The starting design is a helical minibinder of 87 residues, modelled against a triacylglycerol lipase from Actinomycetes. Its third helix runs across the site, with the first and fifth helices adding contacts.

Target: MKLSRRMTLAAAVASSLAVTTGATSALAQDAATGYVALGDSYSSGLGSGDYGDSGDCKRSSKAYAQQWASANSPSSFDFTACSGAVTDDVLSSQLGPLSDSTGLVSISIGGNDAGFADTMQACVLQGEDVCLEKIDEAKSYVSGTLPGKLDSVYNAISDKAPAAKVVVMGYPRIYKLDGECSVGISEKSREAINSASDTLNDTIAKRAADHGFSFGDVRDAFTGHEICSGDAWLHSVTVPIGESYHPTETGQTSGYLPVLEANS

Starting binder: SSLKKFLKYLDEGFDDLEIAEKLFDELLKEANEKQKENIYEVFIELMASVLEKKGFSKEEIKEKLKEKIEKYPDAKEFFELYEEYLD

The two are predicted to dock like this:
Amino acid sequence: MKLSRRMTLAAAVASSLAVTTGATSALAQDAATGYVALGDSYSSGLGSGDYGDSGDCKRSSKAYAQQWASANSPSSFDFTACSGAVTDDVLSSQLGPLSDSTGLVSISIGGNDAGFADTMQACVLQGEDVCLEKIDEAKSYVSGTLPGKLDSVYNAISDKAPAAKVVVMGYPRIYKLDGECSVGISEKSREAINSASDTLNDTIAKRAADHGFSFGDVRDAFTGHEICSGDAWLHSVTVPIGESYHPTETGQTSGYLPVLEANS
Amino acid sequence: SSLKKFLKYLDEGFDDLEIAEKLFDELLKEANEKQKENIYEVFIELMASVLEKKGFSKEEIKEKLKEKIEKYPDAKEFFELYEEYLD
């Protein structure tokens, strides 16, 4: 009899407070929590496997965007990131799900525009001199042409999803310098590749900031987990070849996801 | 070119090691000495990746790569460095 009276009194008070606060909180969460994940292969989760029926886009069930959606239960989740996408592909093919009710947007884009896949191929297969030349070309594109391309994408996101928190996700450095790699590409080539990654990240961060977007910088999270680190979260050269230089499942889960969570 | 053929086969899945070796041999014929070092390392990494995805243990991978070194004696140093990495 003592326990039932205390429970009845506590239940009555809790019911009054819970009904008022619970209803308001639930409606606010549902109205504010639509999630759209845009971008390239780093956003799609290429390198993590489990691509379902996504075809050439290689959208992984292990991608950080999918993991975030599974953990946070947004009111909607639209995953339009596509491996190989350039900024123009985002504009033409990925923005359809954006609306006034979109609450979160994530995007990584610009690496393919800069030709980093062709640059990595040259660095790995064609020697230091060709590598350094290709890196200089990529850095010139990133500093010159890419900012305007990014602005077009970011303006379109703002126009279509004016209420959204937008998190622009960066790219890791590729190599641990003075690391555990055997003979192969030169350390100077590895330094140049990392320098191009830094130029890309710094350019993207500046464009994101000028649009009022957050920049999810993954470079610190991947420190100690680069190729040559002995505990890599990036594939080196692998098969299928398209997964080369992309995050592993661990890179998605432990590198990218915490950075999105911190900025969302 | 030999590089384009090799990259096309890699994109197709790189799962027939006899075909991969023929394309690798063609690529080596066109390479200068600096490029050969990179090409050997790439080949060793790709073969190890294929064998790992087929479910071979680290010890089995080492044994299978050793068998290939007899054909590619210039790759012996890179195999030994890669073997140390696997440990």
């Amino acid at each position: 009899m003592k326990l039932s009276r205390r429970m009845t009194l506590a239940a009555a008070v809790a019911s009054s407070l819970a009904v008022t606060t619970g209803a308001t909180s639930a409606l606010a969460q549902d109205a504010a929590t639509g999630y759209v994940a845009l971008g390239d292969s780093y956003s799609s989760g290429l390198g993590s496997g489990d691509y379902g029926d996504s075809g050439d886009c290689k959208r992984s069930s292990k991608a950080y965007a999918q993991q975030w959606a599974s953990a946070n239960s947004p009111s909607s989740f639209d995953f339009t990131a596509c491996s190989g996408a350039v900024t123009d592909d985002v504009l033409s093919s990925q923005l359809g799900p954006l609306s006034d009710s979109t609450g979160l947007v994530s995007i990584s884009i610009g690496g393919n525009d800069a030709g980093f896949a062709d640059t990595m191929q040259a660095c790995v297969l064609q020697g230091e001199d060709v590598c350094l030349e290709k890196i200089d070309e990529a850095k010139s594109y990133v500093s010159g042409t890419l900012p305007g391309k990014l602005d077009s994408v970011y303006n379109a996101i703002s126009d279509k999803a004016p209420a959204a928190k937008v998190v622009v996700m960066g790219y890791p450095r590729i190599y641990k310098l003075d690391g555990e790699c055997s003979v192969g590409i030169s350390e100077k080539s590895r330094e140049a590749i990392n320098s191009a990654s830094d130029t890309l990240n710094d350019t993207i961060a500046k464009r994101a900031a000028d649009h009022g977007f957050s920049f999810g910088d993954v470079r610190d999270a991947f420190t100690g987990h680069e190729i040559c680190s002995g505990d890599a979260w990036l594939h080196s050269v692998t098969v299928p070849i398209g997964e080369s230089y992309h995050p592993t499942e661990t890179g998605q889960t432990s590198g990218y996801l915490p950075v999105l969570e911190a900025n969302s | 070119s030999s590089l384009k053929k090799f990259l096309k086969y890699l994109d197709e899945g790189f799962d027939d090691l006899e075909i991969a070796e023929k394309l690798f041999d063609e690529l080596l014929k066109e390479a200068n000495e600096k490029q050969k070092e990179n090409i050997y390392e790439v080949f060793i990494e790709l073969m190890a990746s294929v064998l790992e995805k087929k479910g071979f243990s680290k010890e089995e991978i080492k044994e299978k790569l050793k068998e290939k070194i007899e054909k590619y004696p210039d790759a012996k140093e890179f195999f030994e460095l890669y073997e140390e990495y696997l440990d």

The binder meets three parts of the target: a helix bearing Gln121, Val124 and Leu125, a loop around Val183, and a stretch from Ser236 to Ile241. All structures and effects here are computed, not measured, and each effect comes from comparing predicted interfaces. Mutations always refer to the binder.

The first mutant combines p.Asp11Leu and p.Lys53Thr. Asp11 in helix 1 rests on target Ile241, while Lys53 in helix 3 touches target Val239 and hydrogen-bonds to its backbone. By the model, this mutant is less likely to bind than the start. It cannot be placed reliably, though threonine is probably too short to keep lysine's bond.

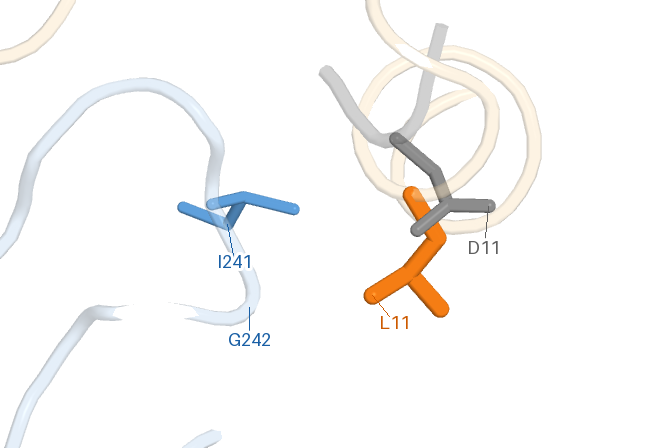
p.Asp11Leu beside target Ile241 and Gly242, with the old side chain gray, the new one orange and target residues blue. Dashes in these pictures mark polar contacts in a single prediction; the description keeps to bonds found in a majority of the models.

Next come p.Gly13Met, at a loop position without steady target contact, and p.Leu46Val, at a helix 3 leucine lying on target Val237 and Thr238. The predicted effect is negative. The pose is uncertain; shorter reach at position 46 or lost flexibility in the loop could be responsible.

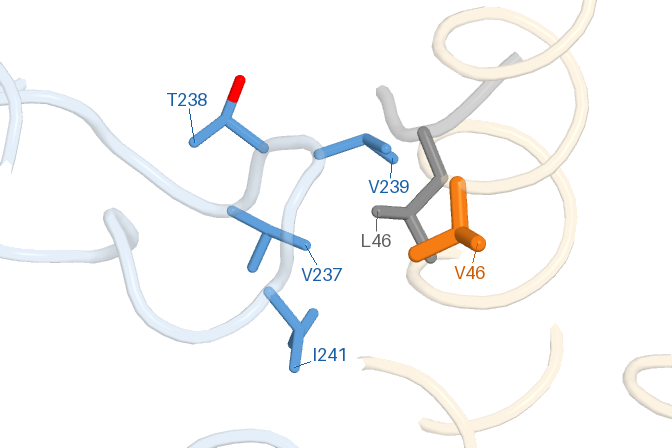
p.Leu46Val with target Val237, Thr238, Val239 and Ile241.

Another mutant carries p.Phe14Ile, p.Asn38Trp and p.Glu45Asn. Loop residue Phe14 covers target Val239, and in helix 3, Asn38 bonds to the backbone of target Val124 and Glu45 to target Ser236. The model finds binding less likely. No dependable arrangement emerges, but disturbing both hydrogen bonds is a plausible cost.

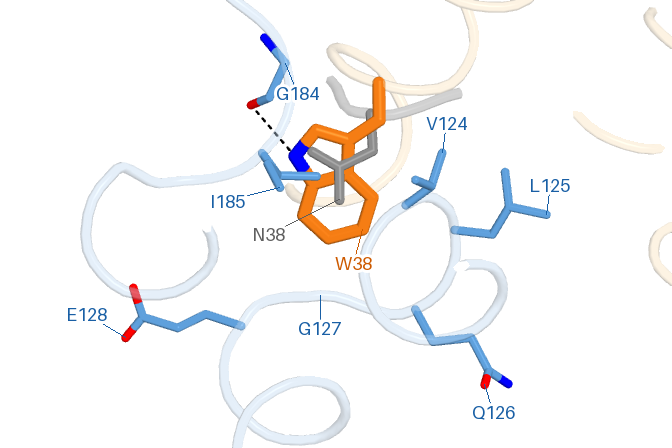
p.Asn38Trp among target Val124 to Glu128, Gly184 and Ile185.

The pair p.Leu10Val and p.Phe14Gly trims side chains that touch target Ile241 and Val239, respectively. The predicted effect is about neutral, and the start remains the running best. The new contacts are unresolved, although the result suggests that the Phe14 ring is not essential at this stage.

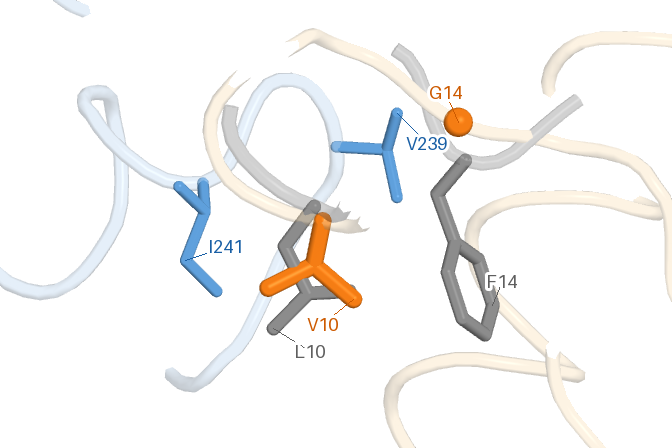
p.Leu10Val and p.Phe14Gly beside target Val239 and Ile241.

With p.Leu7Ala, p.Val42Leu and p.Leu46Tyr, one side chain shrinks and two grow. Leu7 meets target Gln121, Val42 meets target Leu125 and Val237, and Leu46 meets target Val237 and Thr238. The predicted effect is negative. Extra bulk may crowd the middle of the interface, but there is no trustworthy pose to confirm it.

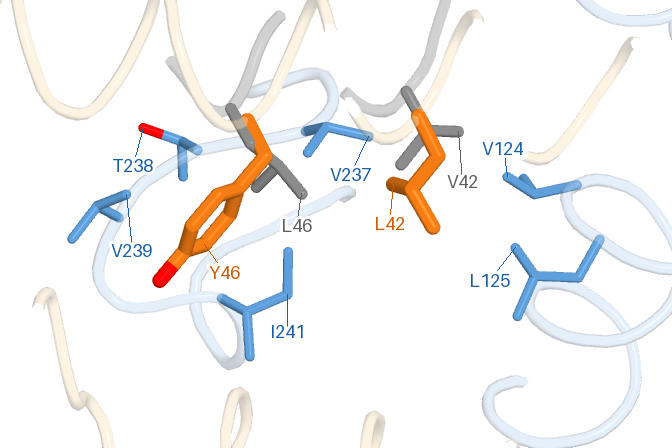
p.Val42Leu and p.Leu46Tyr with target Val124, Leu125 and Val237 to Val239.

The mutations p.Asn38Phe, p.Glu45Ile and p.Leu81His replace the hydrogen-bonding partners of target Val124 and Ser236, along with a helix 5 leucine on target Val183. Binding is less likely, by the model. Placement is unclear, but neither phenylalanine nor isoleucine can make a side-chain hydrogen bond, which may matter here.

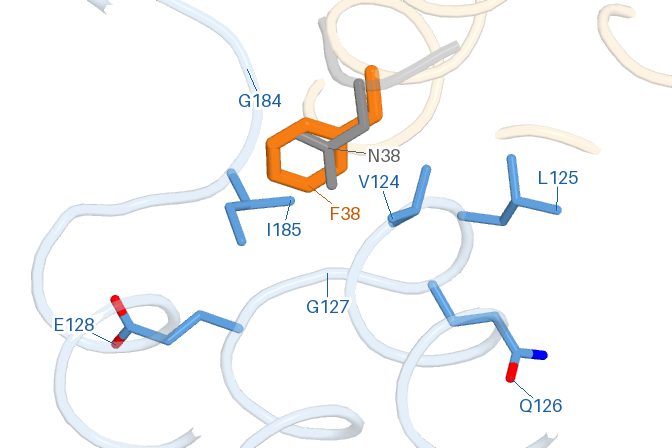
p.Asn38Phe near target Val124, Leu125, Gly184 and Ile185.

In the next mutant, p.Glu45Tyr alters the partner of target Ser236, and p.Tyr85His alters a helix 5 residue that grazes target Glu180. The predicted effect is negative, and the pose is unsettled. Every mutant replacing Glu45 has fared worse, hinting that its bond is useful, though none changes it alone.

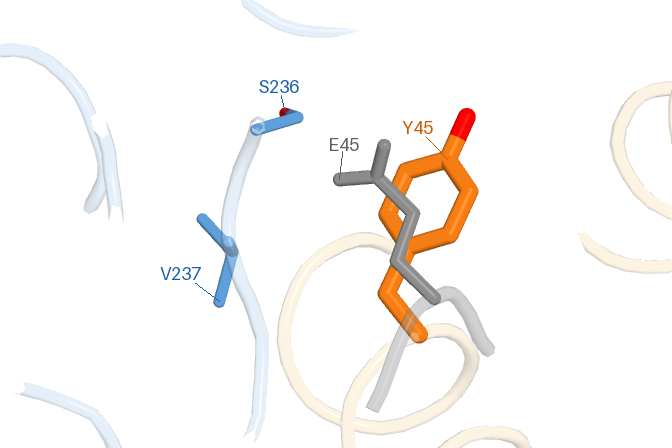
p.Glu45Tyr beside target Ser236 and Val237.

Then p.Leu3Ile, p.Leu7Phe and p.Asn38Trp change residues that contact target Leu125, Gln121 and Val124, respectively. The model rates this mutant less likely to bind and gives it no firm position. A large ring at position 38 recurs in unfavorable mutants and may fit poorly against the target backbone, although its effect is never isolated.

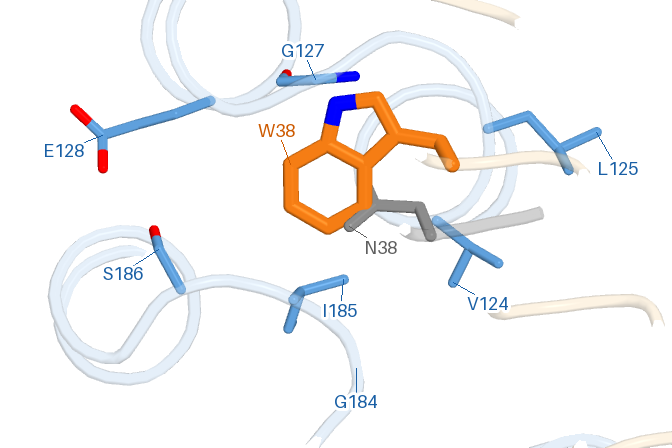
p.Asn38Trp with target Val124, Leu125 and Gly184 to Ser186.

The mutations p.Asp11Pro and p.Phe78Met affect the helix 1 contact with target Ile241 and a helix 5 contact with target Val183. The predicted effect is negative, so the start is still the running best. New contacts cannot be assigned. Proline may distort the helix, or methionine may cover the valine less well.

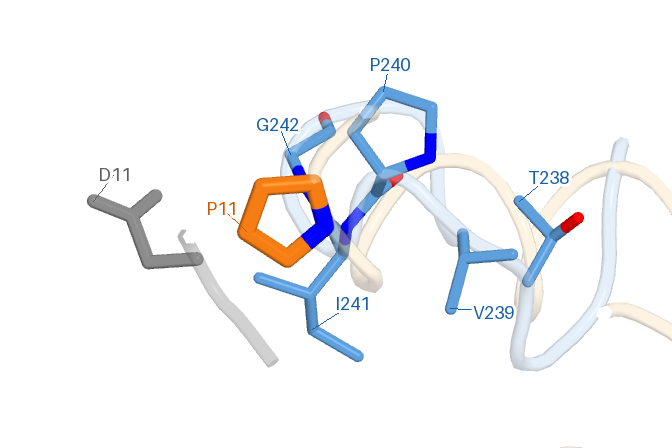
p.Asp11Pro, laid onto the earlier design's pose, near target Thr238 to Gly242.

Another pair is p.Leu3Tyr and p.Glu41Thr. Leu3 in helix 1 touches target Leu125, while Glu41 in helix 3 touches target Val183 and bonds to the backbone of target Gly184. The predicted effect is positive, and this becomes the running best. Tyr3 spans target Leu125 and Gln126, Thr41 sits against target Val183 and Gly184 without the old bond, and binder Asn38 gains a bond to the backbone of target Cys123. Broader coverage and closer seating may both contribute.

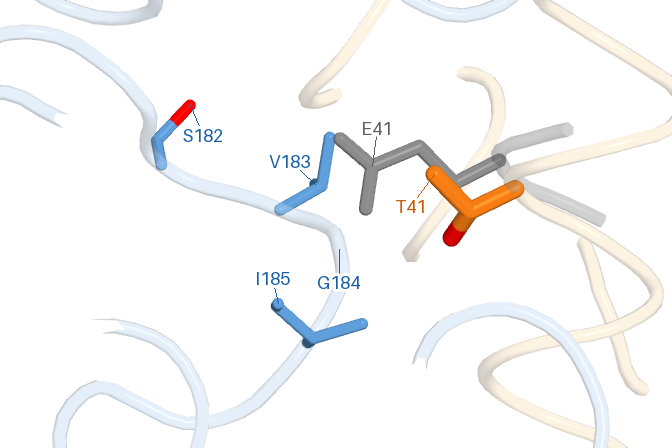
p.Glu41Thr against target Ser182 to Ile185.

On that background, p.Lys53Ile and p.Leu81Tyr replace the lysine bonded to target Val239 and the leucine on target Val183. By the model, binding is about equally likely, and neither mutation is kept. Ile53 still touches Val239 but loses the bond. Tyr81 bonds to the backbone of target Glu180 and lies along target Cys181 to Val183, while binder Ser49 gains contact with Val239. Gains and losses may cancel.

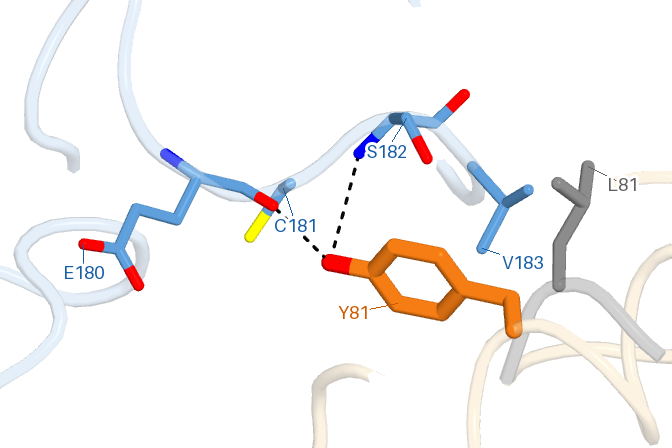
p.Leu81Tyr beside target Glu180 to Val183.

Within helix 3, p.Lys34Glu changes a residue with no lasting target contact, and p.Val50Gly removes a side chain resting on target Val239. The model finds this mutant more likely to bind, and both mutations carry forward. Glu34 touches target Gly127 and bonds to the backbone of target Glu128. Gly50 only brushes Val239, which binder Leu46 and Ser49 now contact. Binder Asn38 loses its bond to target Cys123, and binder Val42 its contact with target Val124. The new anchor, or a small resettling of the helix, may outweigh these losses.

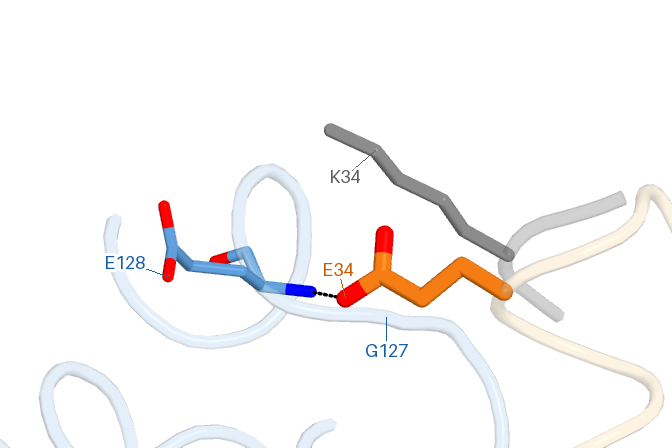
p.Lys34Glu beside target Gly127 and Glu128.

In helix 1, p.Leu7Phe and p.Leu10Phe replace leucines touching target Gln121 and Ile241, respectively. The predicted effect is positive, giving a new running best. Phe7 reaches target Gln121, Leu125 and Ile241. Phe10 lies on Ile241 and shares a backbone-to-backbone hydrogen bond with it, and binder Leu46 also reaches that residue, while binder Tyr82 loses contact with target Val183. The rings probably join two hydrophobic patches into one covered surface. The earlier mutant containing p.Leu7Phe may therefore have suffered from its other mutations or its background.

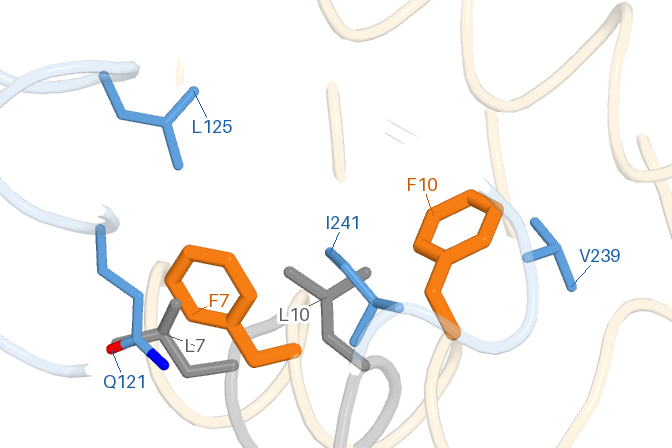
p.Leu7Phe and p.Leu10Phe with target Gln121, Leu125, Val239 and Ile241.

The next mutant joins p.Asp15Glu in a loop and p.Glu37Lys in helix 3, both without steady target contact, to p.Leu81Tyr, at the leucine on target Val183. Binding is more likely, by the model, and all three are kept. Tyr81 retains the Val183 contact and bonds to the backbone of target Glu180, while Glu15 and Lys37 find no regular target partner. The tyrosine is the likeliest contributor, this time with binder Lys53 intact, but indirect effects of the others cannot be excluded.

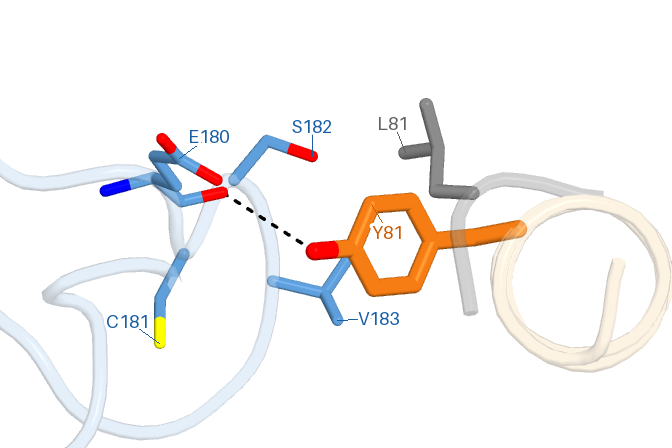
p.Leu81Tyr with target Glu180, Cys181, Ser182 and Val183.

In helix 3, p.Ile39Thr and p.Ser49Gln come together. Ile39 skims target Leu125, while Ser49 fits against target Thr238 and Val239 and hydrogen-bonds to both. The predicted effect is strongly negative, and the running best stands. Thr39 remains marginal, and Gln49 keeps both bonds and adds one to the backbone of target Val237. However, binder Glu45 loses its bond to target Ser236, binder Leu46 its contact with target Val239, and binder Lys53 its salt bridge to target Glu243. The longer glutamine may push its neighbors off the target, though threonine could also weaken the helix.

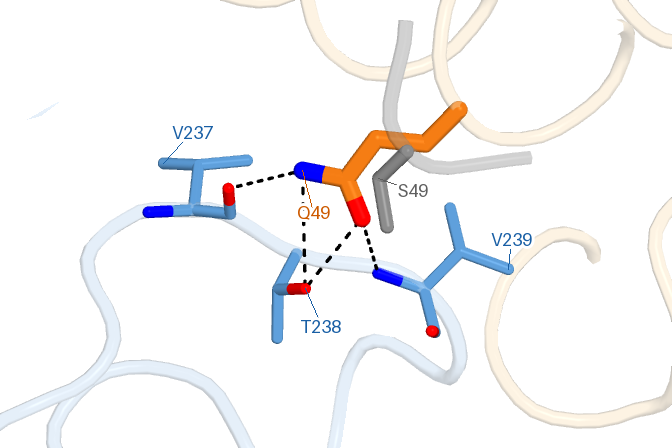
p.Ser49Gln against target Val237, Thr238 and Val239.

The best design overall carries p.Leu3Tyr, p.Leu7Phe, p.Leu10Phe, p.Asp15Glu, p.Lys34Glu, p.Glu37Lys, p.Glu41Thr, p.Val50Gly and p.Leu81Tyr. By the model, it is far more likely to bind than the start, and its interface is predicted with confidence.

Final binder: SSYKKFFKYFDEGFEDLEIAEKLFDELLKEANEEQKKNIYTVFIELMASGLEKKGFSKEEIKEKLKEKIEKYPDAKEFFEYYEEYLD

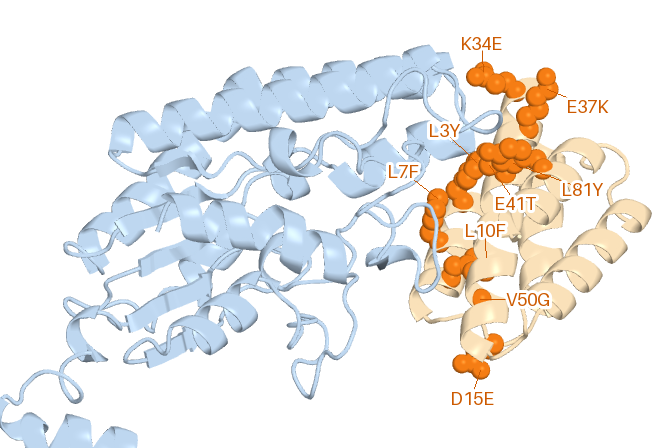
The final complex, with the target pale blue, the binder pale orange and side chains that differ from the start as orange spheres.

Against this target, the predictions favor aromatic residues at binder positions 3, 7 and 10, covering target Leu125 and Ile241, with moderately sized aliphatic residues at 42 and 46 over target Val237. Around target Val183 and Gly184, they favor binder Thr41 and the rings of Phe78, Tyr81 and Tyr82. Polar anchors complete the interface: binder Glu34, Gln35, Tyr81 and Lys53 bond to target backbone, Glu45 to target Ser236, and a small Ser49 to target Thr238. Since the mutations came in groups, the cautions are inferences, but the predictions argue against large rings at 38, proline at 11, replacing Glu45 or Leu46, and especially lengthening Ser49, where an added hydrogen bond accompanies the loss of neighboring contacts.